# Changing a minibinder against a DUF3870 protein

The target is a DUF3870 domain-containing protein from Actinomycetes.

Target sequence: MGREIIVTGYAKMPTGTMVRALYGTLAMGARVDIETHTIIEGWASLFAPQTQKWVSELLTGRNLMSDDTEFVDRIQRDYWGSAQGAICQCYRDMVRRYRETYARQEAGSTSQHGSTPATQTGDESPMP

Starting binder sequence: SARARLRKQLAFTKAQAREEGVTGEEAREPMVRNLYYFMRALFGPDNVTKESARRVFEELLAE

Computed backbone of the complex, before any changes:
């Protein structure tokens, strides 16, 4: 078994009939093999159980370092629900976070890198 | 705070249940499940069970 990590992504998700003050947060997470960059297990905080299961299945096996567009293409093509944009946004946020965090970890693990403060600002606020 | 985020998430999923026409007792399990997956992202999947998510759900409702 390779080394596994958890990475997350977030996006705003409106309720369709709610005023802007009740935007929710769609949360996505994945257990990833960092040696292959592939998702072993993914999940999202979607309300409908069949949608959550389907999205989880689409996440499995995705490579977060490749130019693989299949997840976004499948959601845009085959999921005509109001959460379509949020799901794609959530996935893109997770890919970005994975790549940024992976790069930071690699820089910190080299024997040449003595600096402790990362370039990460810590300013990523959850969307209320 | 994490508690405030969970409170907001609960309010959001209540609105989702209403939009889907799921109310009353029928809405409890879908809302607990939504909170569970949200908490898995927030705290890590190995630190959250469906039972602990249900407990948090009940605590938030009692507030």
């Amino acid at each position: 078994m390779g080394r596994e990590i958890i990475v997350t992504g977030y996006a705003k998700m409106p309720t369709g009939t709610m005023v802007r003050a009740l935007y929710g947060t769609l949360a996505m997470g994945a257990r990833v093999d960092i040696e292959t960059h592939t998702i072993i297990e993914g999940w999202a905080s979607l309300f409908a159980p069949q949608t959550q299961k389907w999205v989880s299945e689409l996440l499995t096996g995705r490579n977060l370092m490749s130019d693989d567009t299949e997840f976004v293409d499948r959601i845009q093509r085959d999921y005509w629900g109001s959460a379509q944009g949020a799901i794609c946004q959530c996935y893109r946020d997770m890919v970005r976070r994975y790549r940024e965090t992976y790069a930071r970890q690699e820089a910190g693990s080299t024997s040449q890198h003595g600096s402790t403060p990362a370039t990460q600002t810590g300013d990523e606020s959850p969307m209320p | 705070s994490a508690r405030a985020r969970l409170r907001k998430q609960l309010a959001f999923t209540k609105a989702q249940a209403r939009e889907e026409g799921v109310t009353g007792e029928e809405a409890r399990e879908p809302m607990v499940r939504n909170l569970y997956y949200f908490m898995r992202a927030l705290f890590g999947p190995d630190n959250v069970t469906k039972e602990s998510a249900r407990r948090v759900f009940e605590e938030l409702l009692a507030e």

All structures, and all verdicts on whether binding rises, falls or holds, are computed rather than measured.

## Design 1

Problem: The starting binder is the first template, meaning the best design so far. In its second helix, P30 rests against target F47, which M31 only grazes. Would P30→A/M31→R be an upgrade for binding?

Solution: Yes, a predicted upgrade, and this becomes the template. A30 and R31 meet target F47 much as their predecessors do, so contacts don't explain the gain. Removing a proline may steady the helix, though neither change is tested alone.

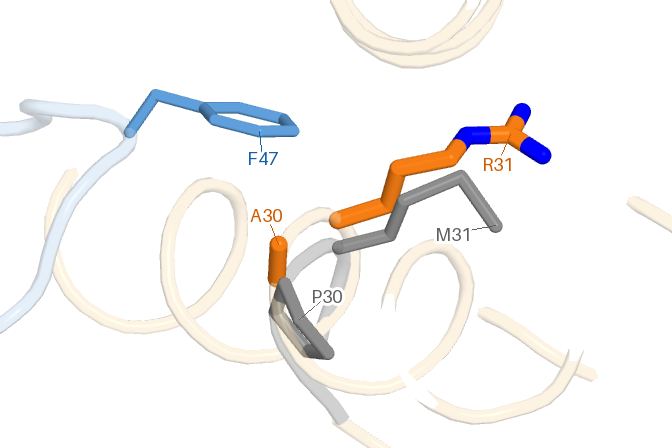
P30→A/M31→R beside target F47, with old side chains gray, new ones orange and target residues blue. The close-ups each come from a single predicted structure, whose polar contacts are dashed; some don't hold up in repeat predictions, and the text doesn't count them.

## Design 2

Problem: In the binder's first helix, F12 lies against target M13, T15, Y23 and G24, and A17 against target F47. Which direction does affinity move with F12→V/A17→E?

Solution: Sharply downward, in the prediction. V12 reaches only target T15 and G24, and E17 hardly meets target F47. Hydrogen bonds to the target backbone also rearrange: binder Q9 loses one, while K8 and N34 gain one. Valine is probably too small, and glutamate may sit poorly beside an aromatic ring.

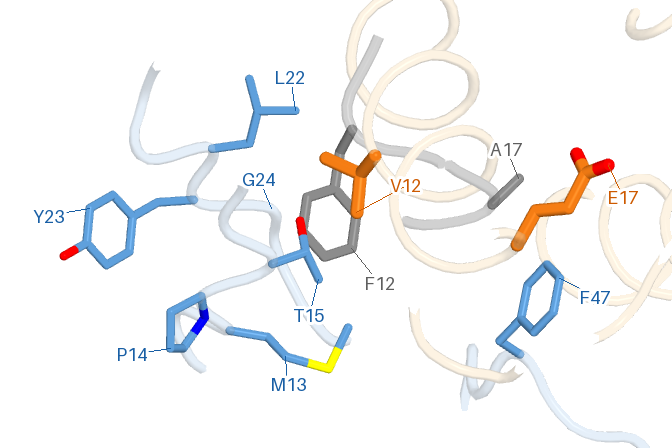
F12→V/A17→E with target M13, T15, Y23, G24 and F47.

## Design 3

Problem: Binder Q16, in the first helix, touches target F47. Binder Y37, in the second, has a backbone hydrogen bond to target W43 and contacts target W43, A44, S45 and Q52. Is Q16→K/Y37→W a stronger or weaker binder than the template?

Solution: Neither; it is modelled as about on par, and the template stays. K16 still meets target F47, and W37 keeps all of tyrosine's partners except target A44, while binder R33 leaves target P49. Another large aromatic seems able to do the same job.

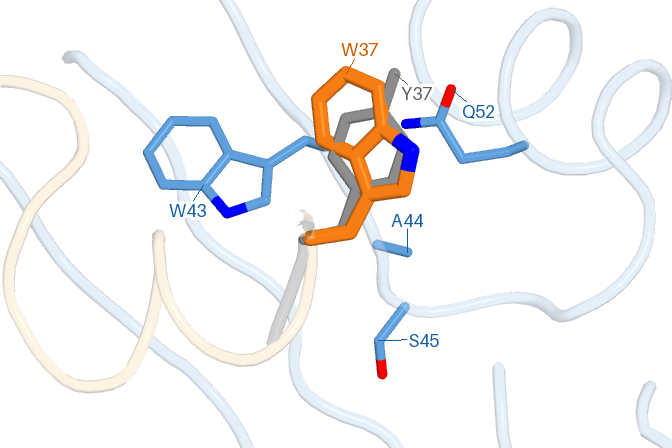
Y37→W with target W43, A44, S45 and Q52.

## Design 4

Problem: Binder Y37 lies along the target strand bearing W43. One helical turn on, binder A41 sits at the edge of contact with target T8, Y10, A27, M28 and W43. Is the effect of Y37→L/A41→K on affinity positive, negative or null?

Solution: The computed effect is strongly negative. The binder shifts: L37 meets target A27 and makes a backbone hydrogen bond to target Y10, which K41 also touches. Binder N34 loses its hydrogen bond to target S45, though binder E20 gains bonds to the target backbone. Losing the ring, crowding in a lysine, or both may dislodge the helix.

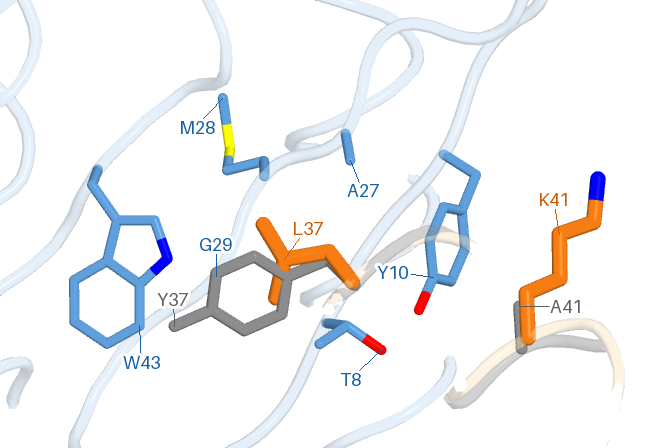
Y37→L/A41→K near target Y10, A27 and W43, with the old binder laid onto the new pose.

## Design 5

Problem: Binder R5, in the first helix, has no lasting target contact. Binder N34, in the second, touches target S45 and hydrogen-bonds to its backbone. If R5→F/N34→L were made, would binding suffer?

Solution: Yes, predicted binding suffers badly. Yet F5 finds target T25, and L34 spreads over target S45, L46 and F47. These added contacts don't account for the loss; either new side chain may be an awkward shape for its site.

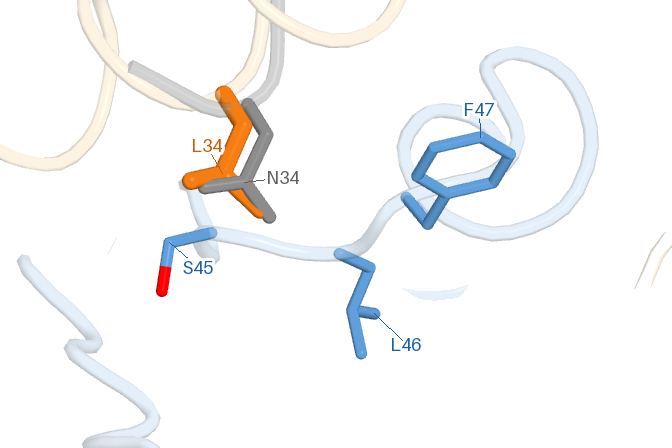
N34→L with target S45, L46 and F47.

## Design 6

Problem: Binder E19, in the first helix, touches target loop residues G16 and T17 and hydrogen-bonds to the G16 backbone. Binder A41 skims the target strands around Y10 and A27. Suppose someone swapped in E19→Y/A41→D: would that be an upgrade?

Solution: No, a steep predicted downgrade. The binder cannot be placed reliably, so its new contacts are unknown. Burying a charge at position 41 is a plausible cost, as is giving up the glutamate's hydrogen bond.

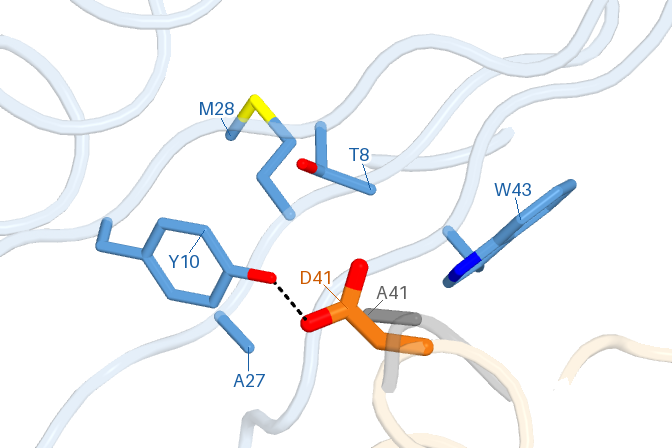
A41→D with target T8, Y10, A27, M28 and W43.

## Design 7

Problem: In the binder's second helix, F38 covers target T25 and A27, while R40 leans on target W43 and forms a salt bridge with target E41. Which way does affinity move with F38→L/R40→L?

Solution: Far downward, as modelled. L38 only brushes the target, and L40 keeps target W43 but cannot pair with a charge. Binder Y37 also loses its backbone hydrogen bond. Thinner packing and the missing salt bridge may both contribute.

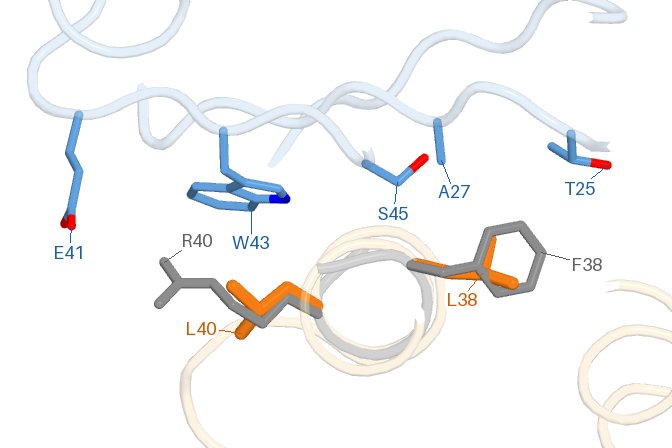
F38→L/R40→L with target T25, A27, E41 and W43.

## Design 8

Problem: Binder T13, in the first helix, grazes target F47, and binder N34 hydrogen-bonds to the backbone of target S45. Does T13→S/N34→V bind more strongly or more weakly than the template?

Solution: More strongly, by prediction, and both changes carry forward. S13 remains marginal. V34 gives up the hydrogen bond but nestles against target S45 and F47, and binder F12 adds target P14. A compact nonpolar side chain may suit this target loop, though serine's share is unknown.

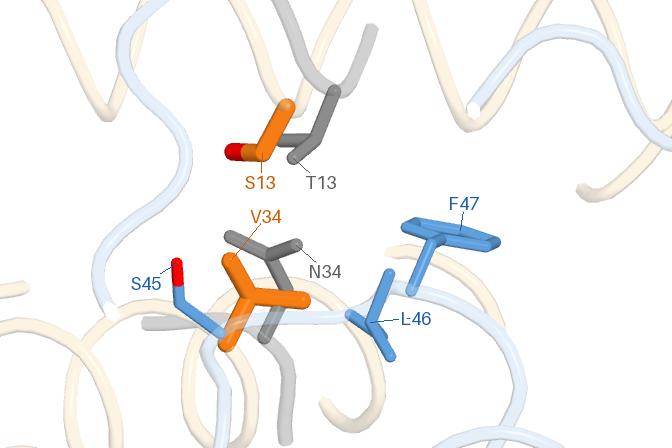
T13→S/N34→V with target S45, L46 and F47.

## Design 9

Problem: Binder F38 covers target T25 and A27. Binder P45, in the loop after the second helix, sits against target I6 and W43. Is the effect of F38→L/P45→Y positive, negative or null?

Solution: Strongly negative for predicted affinity, with no dependable bound arrangement to inspect. Both designs with leucine at 38 fare badly, which casts suspicion on it without isolating it. Tyrosine could also disturb a loop shaped by proline.

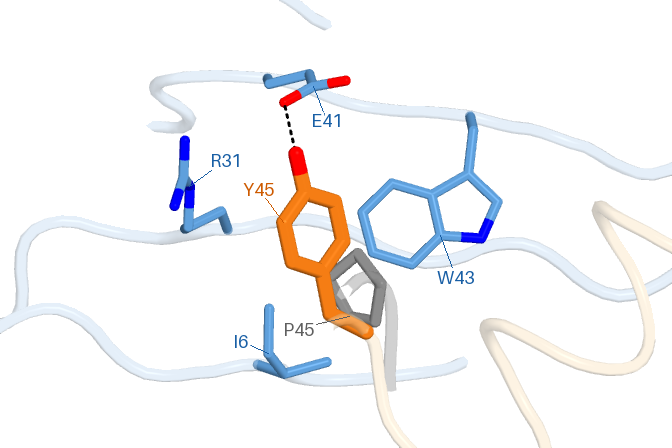
P45→Y with target I6, R31, E41 and W43.

## Design 10

Problem: Binder F12 now spans target M13, P14, T15, Y23 and G24, while binder Q16 touches target F47. Would binding suffer with F12→Q/Q16→L?

Solution: Yes, it is expected to suffer. Q12 hydrogen-bonds to the backbone of target T25 but retains only G24 from the old patch. L16 stays on target F47. A new polar bond probably cannot repay the loss of the ring's broad coverage.

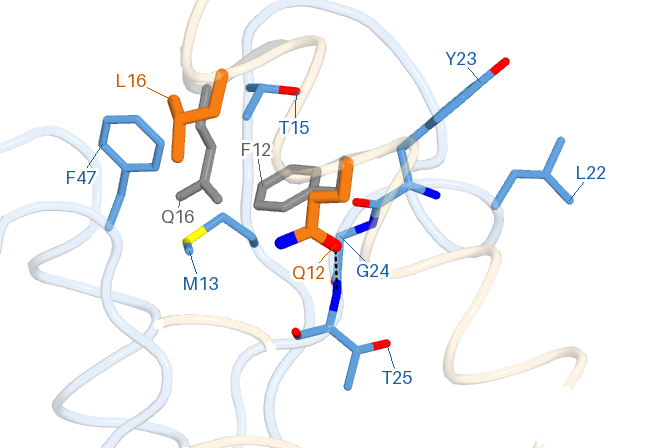
F12→Q/Q16→L with target M13, Y23, G24, T25 and F47.

## Design 11

Problem: Binder S13 scarcely reaches target F47, and binder loop residue D46 forms a salt bridge with target R31. Suppose S13→M/D46→E were swapped in: would binding get an upgrade?

Solution: No, a large computed downgrade. M13 gains no firm contact, E46 has no stable partner, and binder F12 loses target P14. Glutamate keeps the charge but is longer, so the salt bridge may depend on exact reach. Methionine's bulk could also hurt.

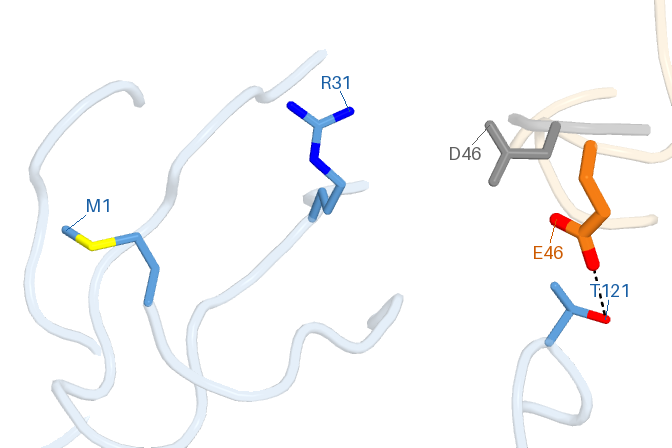
D46→E with target M1, R31 and T121.

## Design 12

Problem: Binder R40 pairs with target E41 and rests on target W43, while binder A41 lightly meets the nearby strands. Where does affinity go with R40→E/A41→T?

Solution: Steeply downward, the prediction says. T41 fits against target T8, Y10 and A27 and hydrogen-bonds to target W43, but E40 loses the salt bridge and most of its hold on that tryptophan. Binder Y37's backbone hydrogen bond goes too. Placing an acid opposite target E41 is the likeliest cost.

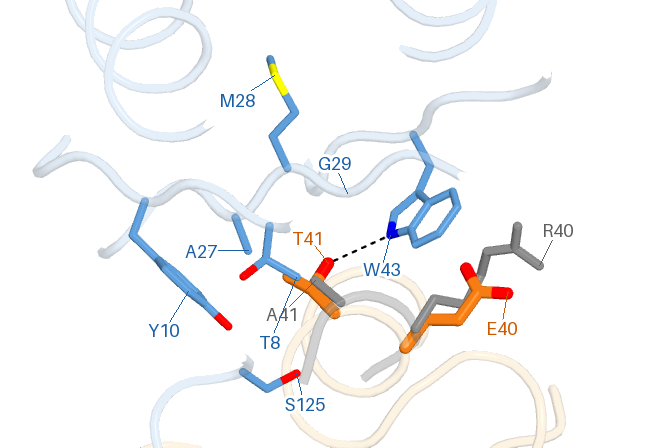
R40→E/A41→T with target T8, Y10, A27 and W43.

## Design 13

Problem: Binder R33, in the second helix, touches target P49 and hydrogen-bonds to the backbone of target F47. Binder A41 just reaches target W43 and its neighbors. Is R33→E/A41→S stronger or weaker than the template?

Solution: Neither; predicted binding is about level, and the changes are not kept. E33 makes no lasting contact, S41 hydrogen-bonds to target W43, and binder Y37 loses its backbone bond to that residue. Serine seems small enough to fit, and the lost contacts may be dispensable or offset.

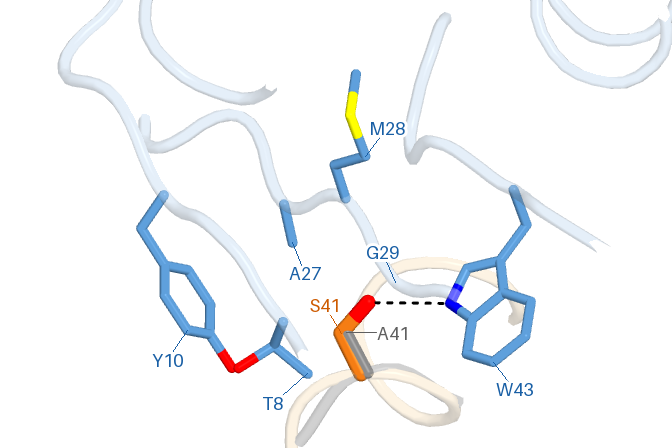
A41→S with target T8, Y10, A27 and W43.

## Design 14

Problem: Binder Q9, in the first helix, now only brushes target T25, while binder R33 engages target F47 and P49. Is the effect of Q9→N/R33→N on affinity positive, negative or null?

Solution: Positive, as computed, and this becomes the template. Neither asparagine holds a steady target contact, so the contacts leave the gain unexplained. Shorter side chains might lose less freedom when the complex forms.

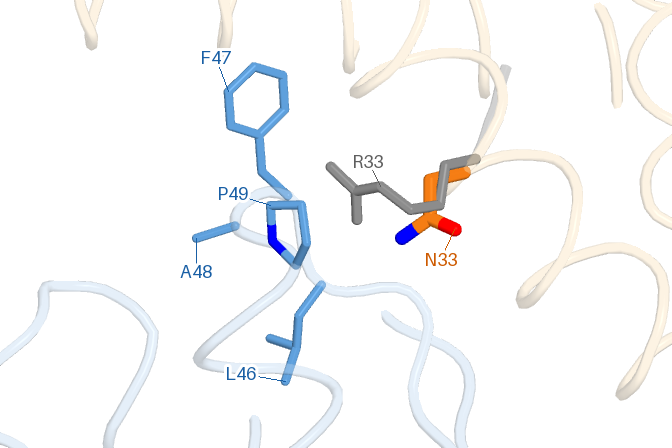
R33→N with target L46, F47, A48 and P49.

## Design 15

Problem: Binder F12 covers target M13, P14, T15, Y23 and G24, and binder Q16 flanks target F47. If F12→L/Q16→Y were made, would binding suffer?

Solution: Yes, modelled binding suffers. L12 keeps only target M13 and G24, although Y16 contacts target M13 and F47 and hydrogen-bonds to the backbone of target P14. Alongside the valine and glutamine designs, this suggests that position 12 needs a broad ring, beyond simply being nonpolar.

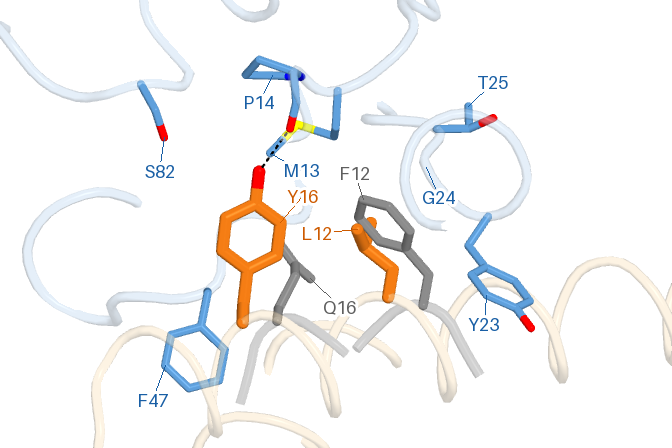
F12→L/Q16→Y with target M13, P14, G24 and F47.

## Design 16

Problem: Binder E20, in the first helix, lies against target F47, and binder F38 against target T25 and A27. Would swapping in E20→W/F38→H be an upgrade for binding?

Solution: No, a predicted downgrade. W20 reaches target F47 and A48, while H38 keeps target A27 but loses T25. The smaller, more polar histidine may cover this strand less well, though tryptophan could carry its own cost.

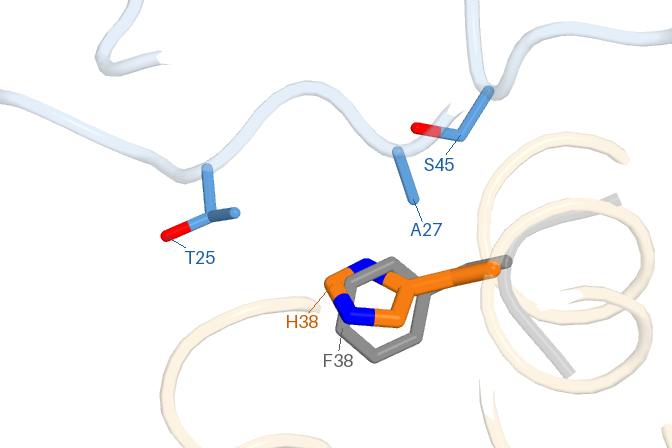
F38→H with target T25, A27 and S45.

## Design 17

Problem: Binder A17 and E20, a helical turn apart, both touch target F47. Which direction does affinity take with A17→V/E20→M?

Solution: Downward, by prediction. V17 and M20 both still touch target F47, so contacts offer no clear cause. Branched valine may crowd the site or favor the helix less than alanine does.

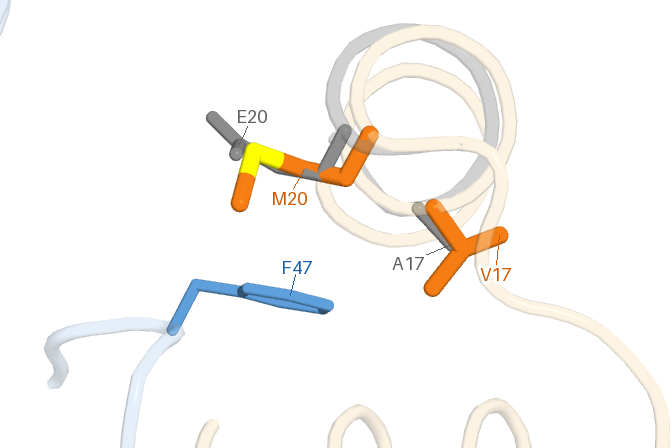
A17→V/E20→M with target F47.

## Design 18

Problem: Binder E19 rests on target G16, and binder N33 has no regular target partner. Is E19→Q/N33→S a stronger or weaker binder than the template?

Solution: Neither; it is predicted to be about on par, so the template stands. Q19 hydrogen-bonds to target T15, S33 stays free, and binder V22 reaches target F47. Glutamine appears to trade one loop contact for another of similar worth.

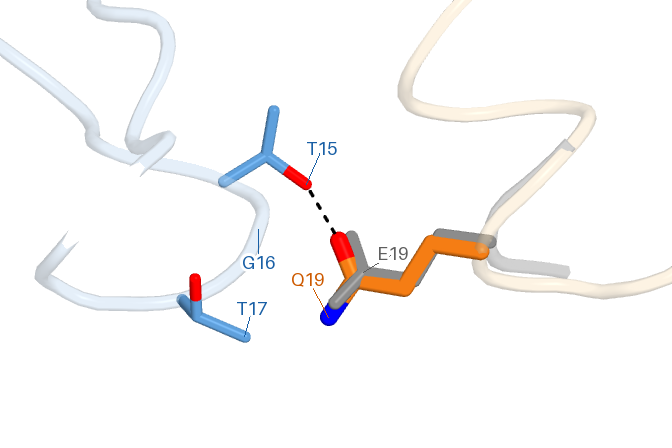
E19→Q with target T15, G16 and T17.

## The final binder

Design 14 is the best overall. It carries Q9→N/T13→S/P30→A/M31→R/R33→N/N34→V and is predicted to bind far better than the start, with a confidently modelled interface.

Final sequence: SARARLRKNLAFSKAQAREEGVTGEEAREARVNVLYYFMRALFGPDNVTKESARRVFEELLAE

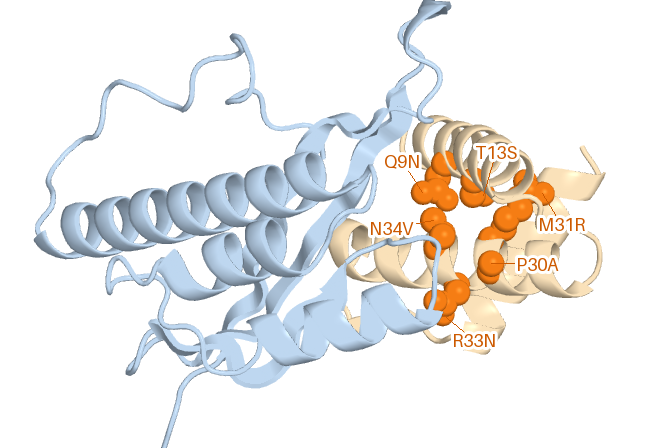
The final complex, with the target pale blue, the binder pale orange and side chains that differ from the start as orange spheres.

## What does this target want from a binder?

Because the changes come in pairs, preferences at single positions are inferences. The predictions favor an aromatic core on the binder: F12 over target M13 to T15, Y23 and G24; tyrosine or tryptophan at 37 against target W43, S45 and Q52; and F38 on target T25 and A27. They also favor keeping two salt bridges, binder R40 to target E41 and binder D46 to target R31, with binder P45 against target I6 and W43.

Around target F47, the predictions favor compact A17, A30 and V34 on the binder, alongside Q16 and E20. Binder position 41 seems best kept as small as alanine or serine, position 19 accepts glutamate or glutamine, and positions 9 and 33 need no direct contact.

The predictions argue against shrinking the binder's aromatics, removing or reversing the charge at 40, lengthening the acid at 46, or putting bulk or charge at 41. Extra contacts alone are no assurance of better predicted binding.